# Mutating a minibinder against a Chytriomycetaceae thioredoxin domain-containing protein

The target was a thioredoxin domain-containing protein from Chytriomycetaceae, possibly a single domain of it.

Target sequence: MKVQRIADPSEFEATLASTLSAAAGRVFVVVFGTEEAATGESWCPDCVTSDPLIRKAVLTVKDSVLVEVPAGDRATYRDPKNFYRNHEQLKVTAVPTLYEFGKDGKVVKKLVESEITSASLAAFVQ

Starting binder sequence: DIERFVERFLRALGRSVDERRLFDFIYVYFAEIYQSLLEEREPGSENFRYARSRLYQYLTRRFPRERREIRRVFEEFIEEIIAEAEARRRAQ

Computed backbone of the complex, before any changes:
């Protein structure tokens, strides 16, 4: 598993396109609430719980890429103008959300928030 | 065995192995570090540096008053996992 972080929304499209072009295997994208400086953890409890589960599952996939997408602090994420809420492919409704992207730059499938479990992740990476 | 490696790491920091969230976080980052070392020819790879930096930042933010001890133990275990990955590559 290779990890690519997209810290700034302005970099999202170019970095995702480059990642898809260069990847030898499957590309996964996780959108989550940004880590707080004071704790080193996401402000989103579901994101904290799901993080190790997502990484364990994607680690089993040969030549995989996990693209990390911090959606902002709580205020930035809750803003209806948030980039990821308004993104044509992502259309984020909750965090965390796990996507698989095809080479064509389109979402193949996703798991939203409480849909993310050890069982659903095992199926997702098959 | 990454699980036993993480158990030894937590004990070296004087931490309980029963804190599931802490254990799982440390486990996945050491697993990423080890996999990157097996896939890369040298420990300076971007994936290795990212995973190493993320784990170190997490530990020092989580335990800010123990930064010196964390640094000492972390560097020791990183050297160990590098040596283990090198041994594994030579056996192939």
């Amino acid at each position: 598993m290779k990890v690519q972080r997209i810290a700034d929304p302005s970099e999202f499209e170019a970095t995702l396109a480059s990642t898809l072009s260069a990847a030898a295997g499957r590309v996964f994208v996780v959108v989550f609430g940004t880590e707080e400086a004071a704790t080193g953890e996401s402000w989103c409890p579901d994101c904290v719980t799901s993080d190790p589960l997502i990484r364990k599952a994607v680690l089993t996939v040969k030549d995989s890429v996990l693209v990390e997408v911090p959606a902002g602090d709580r205020a930035t994420y809750r803003d209806p103008k948030n980039f990821y809420r308004n993104h044509e492919q992502l259309k984020v409704t909750a965090v965390p959300t796990l996507y698989e992207f095809g080479k064509d730059g389109k979402v193949v499938k996703k798991l939203v928030e409480s849909e993310i479990t050890s069982a659903s992740l095992a199926a997702f990476v098959q | 065995d990454i699980e036993r490696f993480v158990e030894r790491f937590l004990r070296a920091l004087g931490r309980s192995v029963d804190e599931r969230r802490l254990f799982d976080f440390i486990y996945v980052y050491f697993a990423e570090i080890y996999q990157s070392l097996l896939e890369e020819r040298e420990p300076g790879s971007e994936n290795f540096r990212y995973a190493r930096s993320r784990l170190y930042q997490y530990l020092t933010r989580r335990f800010p008053r123990e930064r010196r001890e964390i640094r000492r133990v972390f560097e020791e275990f990183i050297e160990e996992i590098i040596a283990e990955a090198e041994a594994r590559r030579r056996a192939q």

All structures and binding effects described here were predicted by computer, not measured in a laboratory.

## Step 1. V6A and R61K

In the binder, Val6 on helix 1 had no steady target contact, while Arg61 on helix 3 rested against the target's loop residue Gly40. When V6A and R61K were introduced, predicted binding improved, and this variant became the working design. Ala6 remained uninvolved, and Lys61 lay against the target's Thr39. Lysine may have suited this loop better, but neither mutation was tested alone.

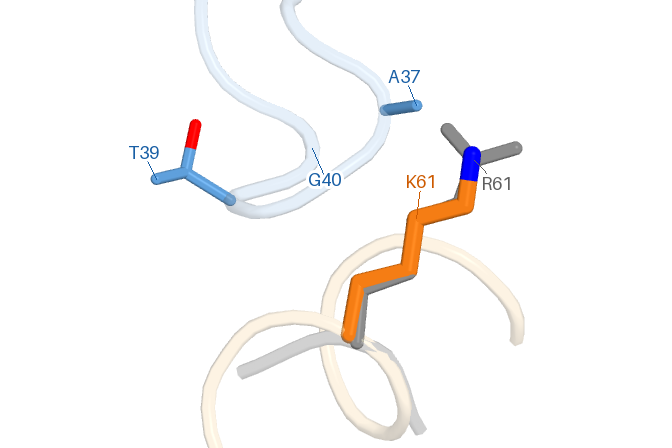
R61K near target Ala37, Thr39 and Gly40, with the old side chain gray, the new one orange and target residues blue. Dashes in these pictures mark polar contacts in a single prediction; the discussion ignores those that don't recur across predictions.

## Step 2. Q35N

Gln35, on binder helix 2, hydrogen-bonded to the backbone of the target's Met1 and Leu59. The Q35N variant's predicted binding was far weaker than the working design's, and it was dropped. Asn35 held no steady contact. Asparagine has the same amide but is one carbon shorter, so it probably could not reach.

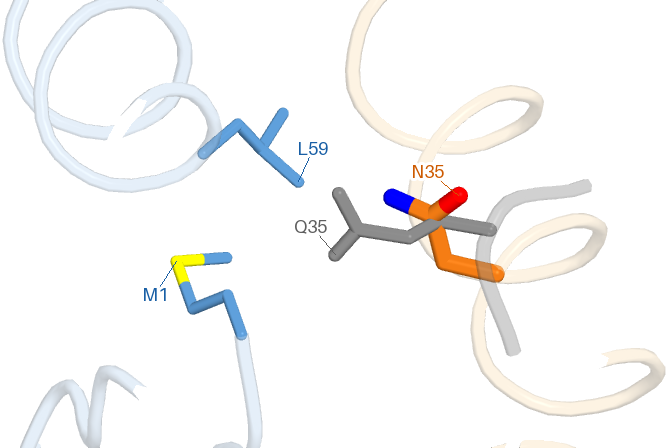
Q35N beside target Met1 and Leu59.

## Step 3. Y50F

Tyr50, on binder helix 3, leaned on the target's strand residues Val3 and Glu68 and hydrogen-bonded to the latter. By the calculations, Y50F appeared to compromise binding severely, and it was rejected. The binder could no longer be placed reliably. Only a hydroxyl had been removed, suggesting that its bond to Glu68 was an important anchor.

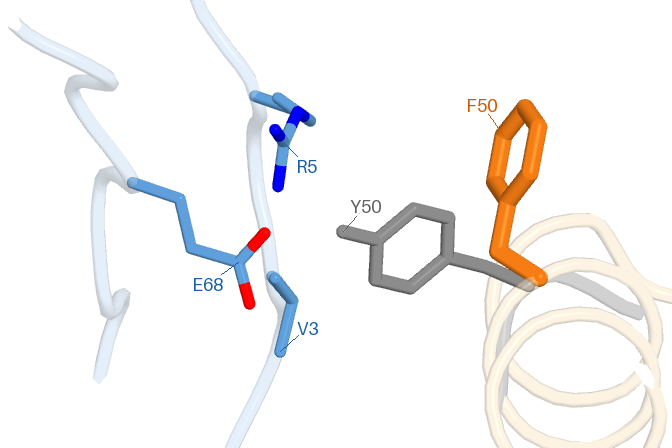
Y50F overlaid on the earlier design's pose, with target Val3, Arg5 and Glu68.

## Step 4. R21Y and Y50L

Arg21, on binder helix 2, formed a salt bridge with the target's Glu41 and touched Val48; Tyr50 was bonded to target Glu68. R21Y and Y50L were modeled together and appeared to impair binding greatly, so neither was kept. No dependable arrangement emerged. Leucine lacks both ring and hydroxyl and could have sufficed to explain this, leaving the cost of losing Arg21 unknown.

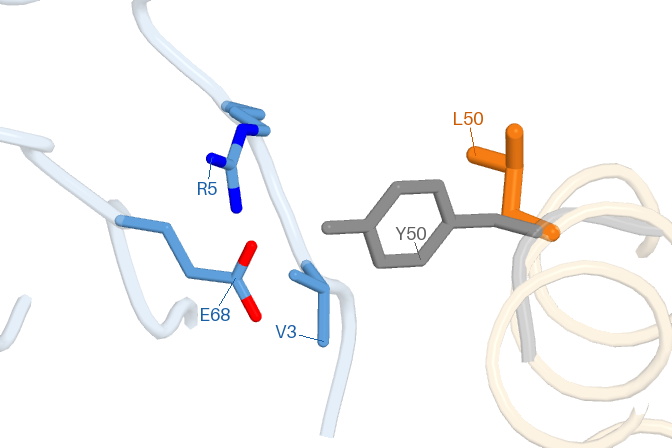
Y50L overlaid on the earlier design's pose, with target Val3, Arg5 and Glu68.

## Step 5. E40L and Y58E

The binder's Glu40, on helix 2, only grazed target Lys2, whereas Tyr58, on helix 3, lay against target Glu41 and hydrogen-bonded to it. With E40L and Y58E introduced, predicted binding was much weakened, and the working design stood. The binder's position became uncertain. Swapping an aromatic hydrogen-bond donor for a carboxylate beside Glu41 plausibly caused repulsion, though E40L may have contributed.

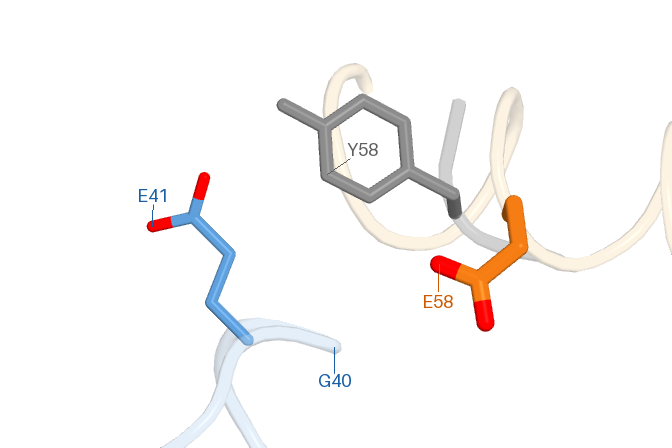
Y58E overlaid on the earlier design's pose, with target Gly40 and Glu41.

## Step 6. F25E and K61Y

Phe25, on binder helix 2, brushed the target's Asp51, and Lys61 met target Thr39. For the variant carrying F25E and K61Y, computed binding fell far below the working design's, and it was discarded. No trustworthy complex was obtained. Glutamate may have been repelled by Asp51, or tyrosine may have fitted the loop poorly.

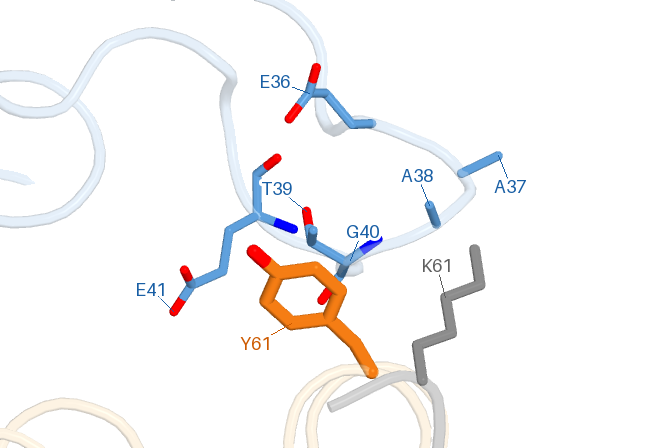
K61Y overlaid on the earlier design's pose, with the target's loop from Glu36 to Glu41.

## Step 7. Q35R and N47M

Both original binder residues hydrogen-bonded to target backbone: Gln35 at Met1 and Leu59, and Asn47, on helix 3, at Met1 and Val3. In the predictions, Q35R with N47M appeared to compromise binding badly, and the pair was set aside. The binder found no convincing position. An amide both donates and accepts hydrogen bonds, which neither replacement side chain could reproduce, so either loss may have mattered.

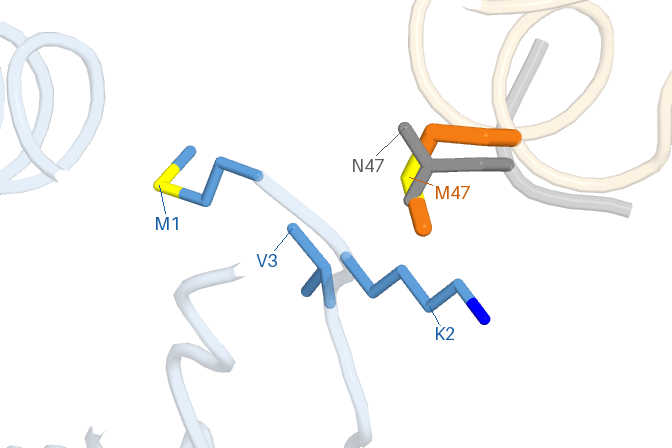
N47M beside target Met1, Lys2 and Val3.

## Step 8. E32V and R62K

Glu32, on binder helix 2, touched the target's Met1 and Leu59 and formed a salt bridge with Arg55. Arg62, on binder helix 3, paired with target Glu41. Modeled together, E32V and R62K appeared to impair binding and were not retained.

Lys62 preserved its salt bridge, but Val32 only skimmed target Met1, Val3 and Leu59. Binder Tyr27, Val28 and Gln35 also lost contact with target Lys56, Pro52 and Leu59, respectively. The short valine was the likelier cause, perhaps loosening this stretch of helix 2.

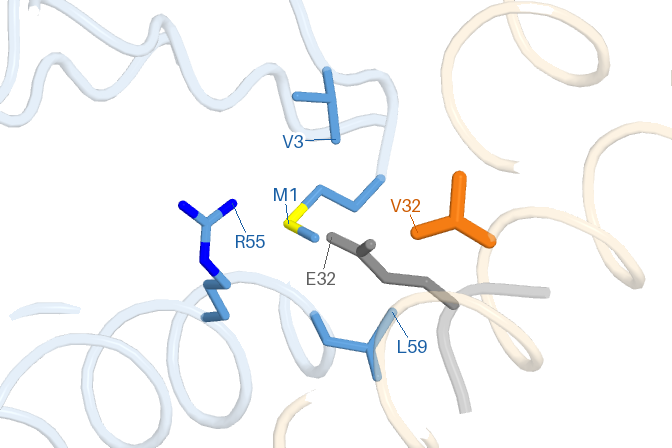
E32V among target Met1, Val3, Arg55 and Leu59.

## Step 9. Y29L and Y58W

Tyr29, on binder helix 2, rested on and hydrogen-bonded to the target's Arg55, as Tyr58 did with target Glu41. When Y29L and Y58W were introduced, predicted binding weakened, leaving the working design unchanged. Trp58 maintained both interactions with Glu41, whereas Leu29 had no lasting contact. That pointed toward position 29, without proving it responsible.

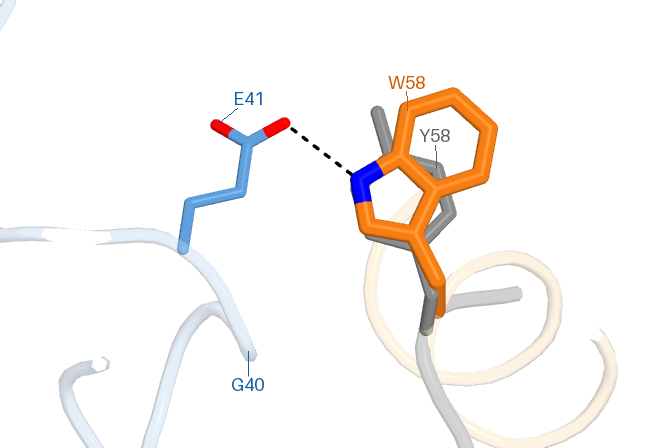
Y58W beside target Gly40 and Glu41.

## Step 10. R21K and R62P

The binder's Arg21 and Arg62 each formed a salt bridge with target Glu41, and Arg21 also touched target Val48. The variant with R21K and R62P had far weaker predicted binding than the working design and was abandoned. Its placement was unreliable. Lysine conserved the charge at 21, while proline removed it at 62 and probably distorted helix 3, making R62P the stronger suspect.

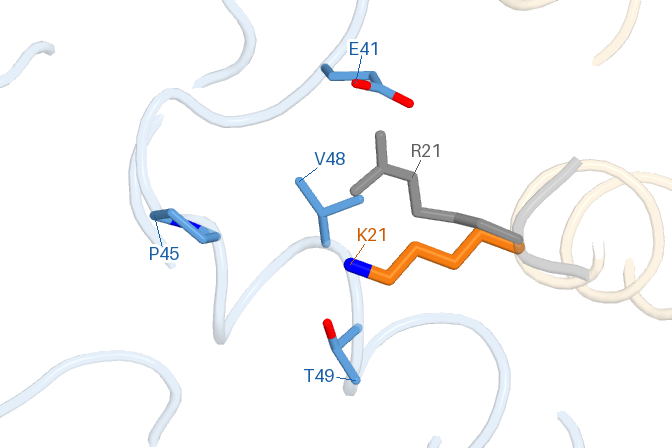
R21K overlaid on the earlier design's pose, with target Glu41, Pro45, Val48 and Thr49.

## Step 11. F25K and K61R

The binder's Phe25 had only glancing contact with target Asp51, and Lys61 lay against target Thr39. By the calculations, F25K with K61R appeared roughly neutral, so the working design was kept.

Lys25 formed salt bridges with target Glu41 and Asp51, while binder Arg61 and Tyr58 met target Gly40. However, binder Arg21 lost its bridge to Glu41, and Tyr29 let go of target Arg55. Gains and losses may have canceled.

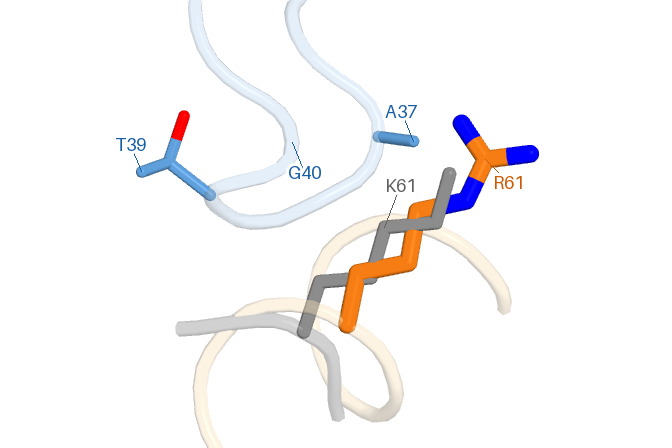
K61R near target Ala37, Thr39 and Gly40.

## Step 12. E32Q and Y58W

Binder Glu32 touched the target's Met1 and Leu59 and paired with Arg55, while binder Tyr58 engaged target Glu41. E32Q and Y58W were modeled together and appeared to enhance binding, giving a new working design.

Gln32 kept the Met1 and Leu59 contacts and replaced the salt bridge with a hydrogen bond to Arg55. Trp58 still lay against Glu41 and hydrogen-bonded to it. Such similar contacts did not explain the gain or show which mutation supplied it.

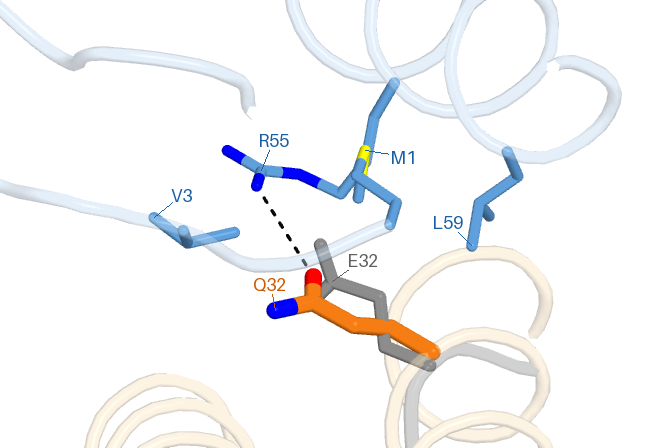
E32Q among target Met1, Val3, Arg55 and Leu59.

## Step 13. F25K

The binder's Phe25 still made only marginal contact with Asp51, on a target helix. When F25K was introduced alone, predicted binding improved, and it joined the working design.

Lys25 formed a salt bridge with Asp51. Binder Gln32 gained contact with target Val3, although it and Tyr29 lost their hydrogen bonds to target Arg55. Giving the aspartate an oppositely charged partner apparently outweighed those losses.

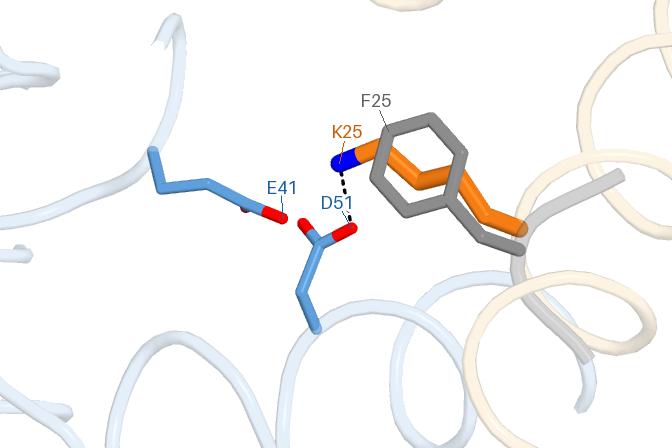
F25K near target Glu41 and Asp51.

## Step 14. Q32E

The binder's Gln32 now sat against target Met1 and Val3. The Q32E variant's predicted binding was weaker than the working design's, so glutamine stayed.

Glu32 touched Met1 and Leu59 and restored the salt bridge with target Arg55, but binder Val28 lost contact with target Lys56. The bridge may not have repaid the cost of placing a charge among nonpolar side chains. This isolated reversal suggested that E32Q had contributed in step 12.

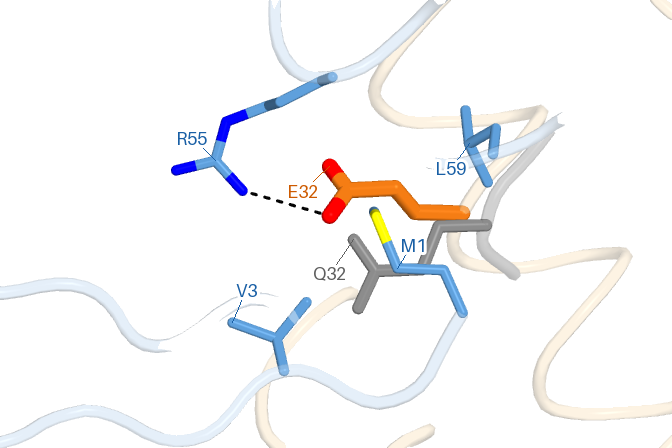
Q32E among target Met1, Val3, Arg55 and Leu59.

## Step 15. K25L and Y29E

Binder Lys25 paired with target Asp51, while binder Tyr29 only lightly touched target Arg55 and Glu68. In the predictions, K25L with Y29E appeared to compromise binding heavily, and both were rejected. No reliable binding mode remained. Leucine could not sustain the salt bridge, and glutamate may have been repelled by Glu68; the two effects could not be separated.

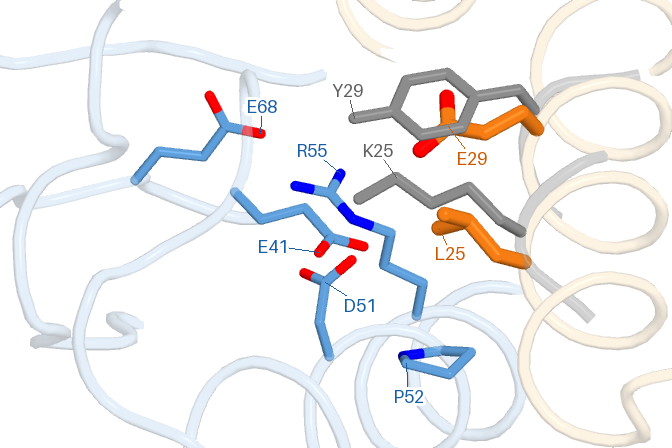
K25L and Y29E with target Glu41, Asp51, Pro52, Arg55 and Glu68.

## Step 16. D24L and L55A

Asp24, on binder helix 2, lay against target Pro52, and Leu55, on binder helix 3, had no persistent target contact. Modeled together, D24L and L55A appeared to leave binding essentially unaffected and were not adopted.

Leu24 still met Pro52, suggesting that this contact needed no charge, and Ala55 stayed uninvolved. Binder Gln35 settled against target Leu59 and binder Glu39 hydrogen-bonded to the backbone of target Met1, while Gln32 lost contact with target Val3.

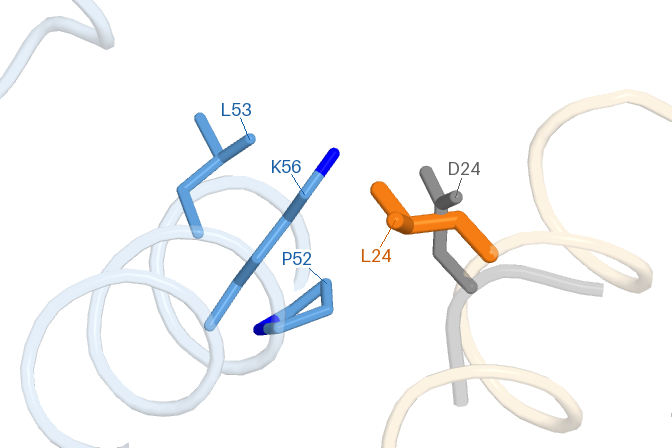
D24L near target Pro52, Leu53 and Lys56.

## Step 17. I26V and Q32E

Ile26, on binder helix 2, had no steady target contact, and binder Gln32 touched target Met1 and Val3. When I26V and Q32E were introduced, predicted binding was greatly weakened, and the working design stood.

Val26 made no steady contact either. Glu32 touched Met1 and paired with target Arg55, while binder Arg54 gained a salt bridge with target Glu68 but approached the like-charged Arg55. The drop exceeded that for Q32E alone, so I26V may have disturbed the binder's own packing, although the contacts did not establish this.

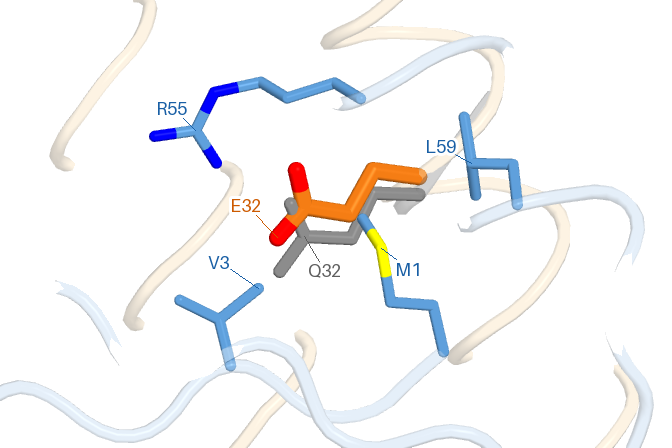
Q32E among target Met1, Val3, Arg55 and Leu59.

## What the predictions favored

The best design came from step 13 and carried V6A, F25K, E32Q, Y58W and R61K. Its predicted binding was far stronger than the starting design's, and its interface was modeled with confidence.

Final binder sequence: DIERFAERFLRALGRSVDERRLFDKIYVYFAQIYQSLLEEREPGSENFRYARSRLYQWLTKRFPRERREIRRVFEEFIEEIIAEAEARRRAQ

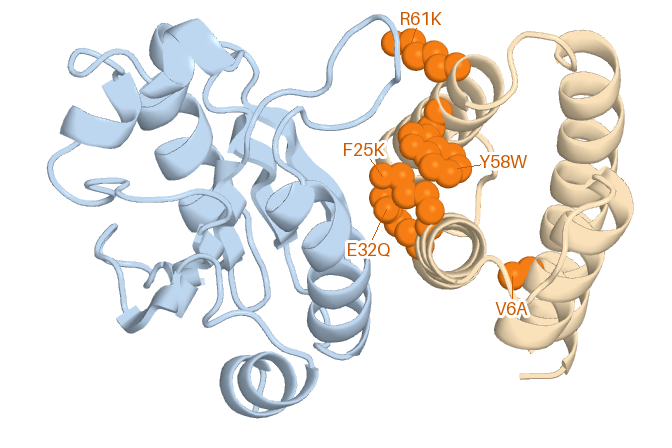
The final complex, with the target pale blue, the binder pale orange and side chains that differ from the start as orange spheres.

The clearest preferences came from single mutations. The predictions favored tyrosine at binder position 50 to hydrogen-bond with target Glu68, glutamine at 35 to reach the backbone of Met1 and Leu59, lysine at 25 to pair with Asp51, and neutral glutamine at 32 against Met1 and Val3.

Other roles were supported less directly. Binder Asn47 bonded to the backbone of target Met1 and Val3, while binder residues 24, 27 and 28 covered the target helix around Pro52 and Lys56. The target's acidic loop was met by positive charges and hydrogen-bond donors: Arg21 and Trp58 at Glu41, Arg54 at Glu35, and Lys61 at Thr39 and the backbone of Ala37.

The predictions argued against removing the hydroxyl at binder position 50, shortening the side chain at 35, or restoring glutamate at 32, even with its salt bridge. On the weaker evidence of paired mutations, they also disfavored acidic residues facing target Asp51 or Glu41, replacing the binder's Tyr29 or Asn47, valine at 32, and proline within helix 3.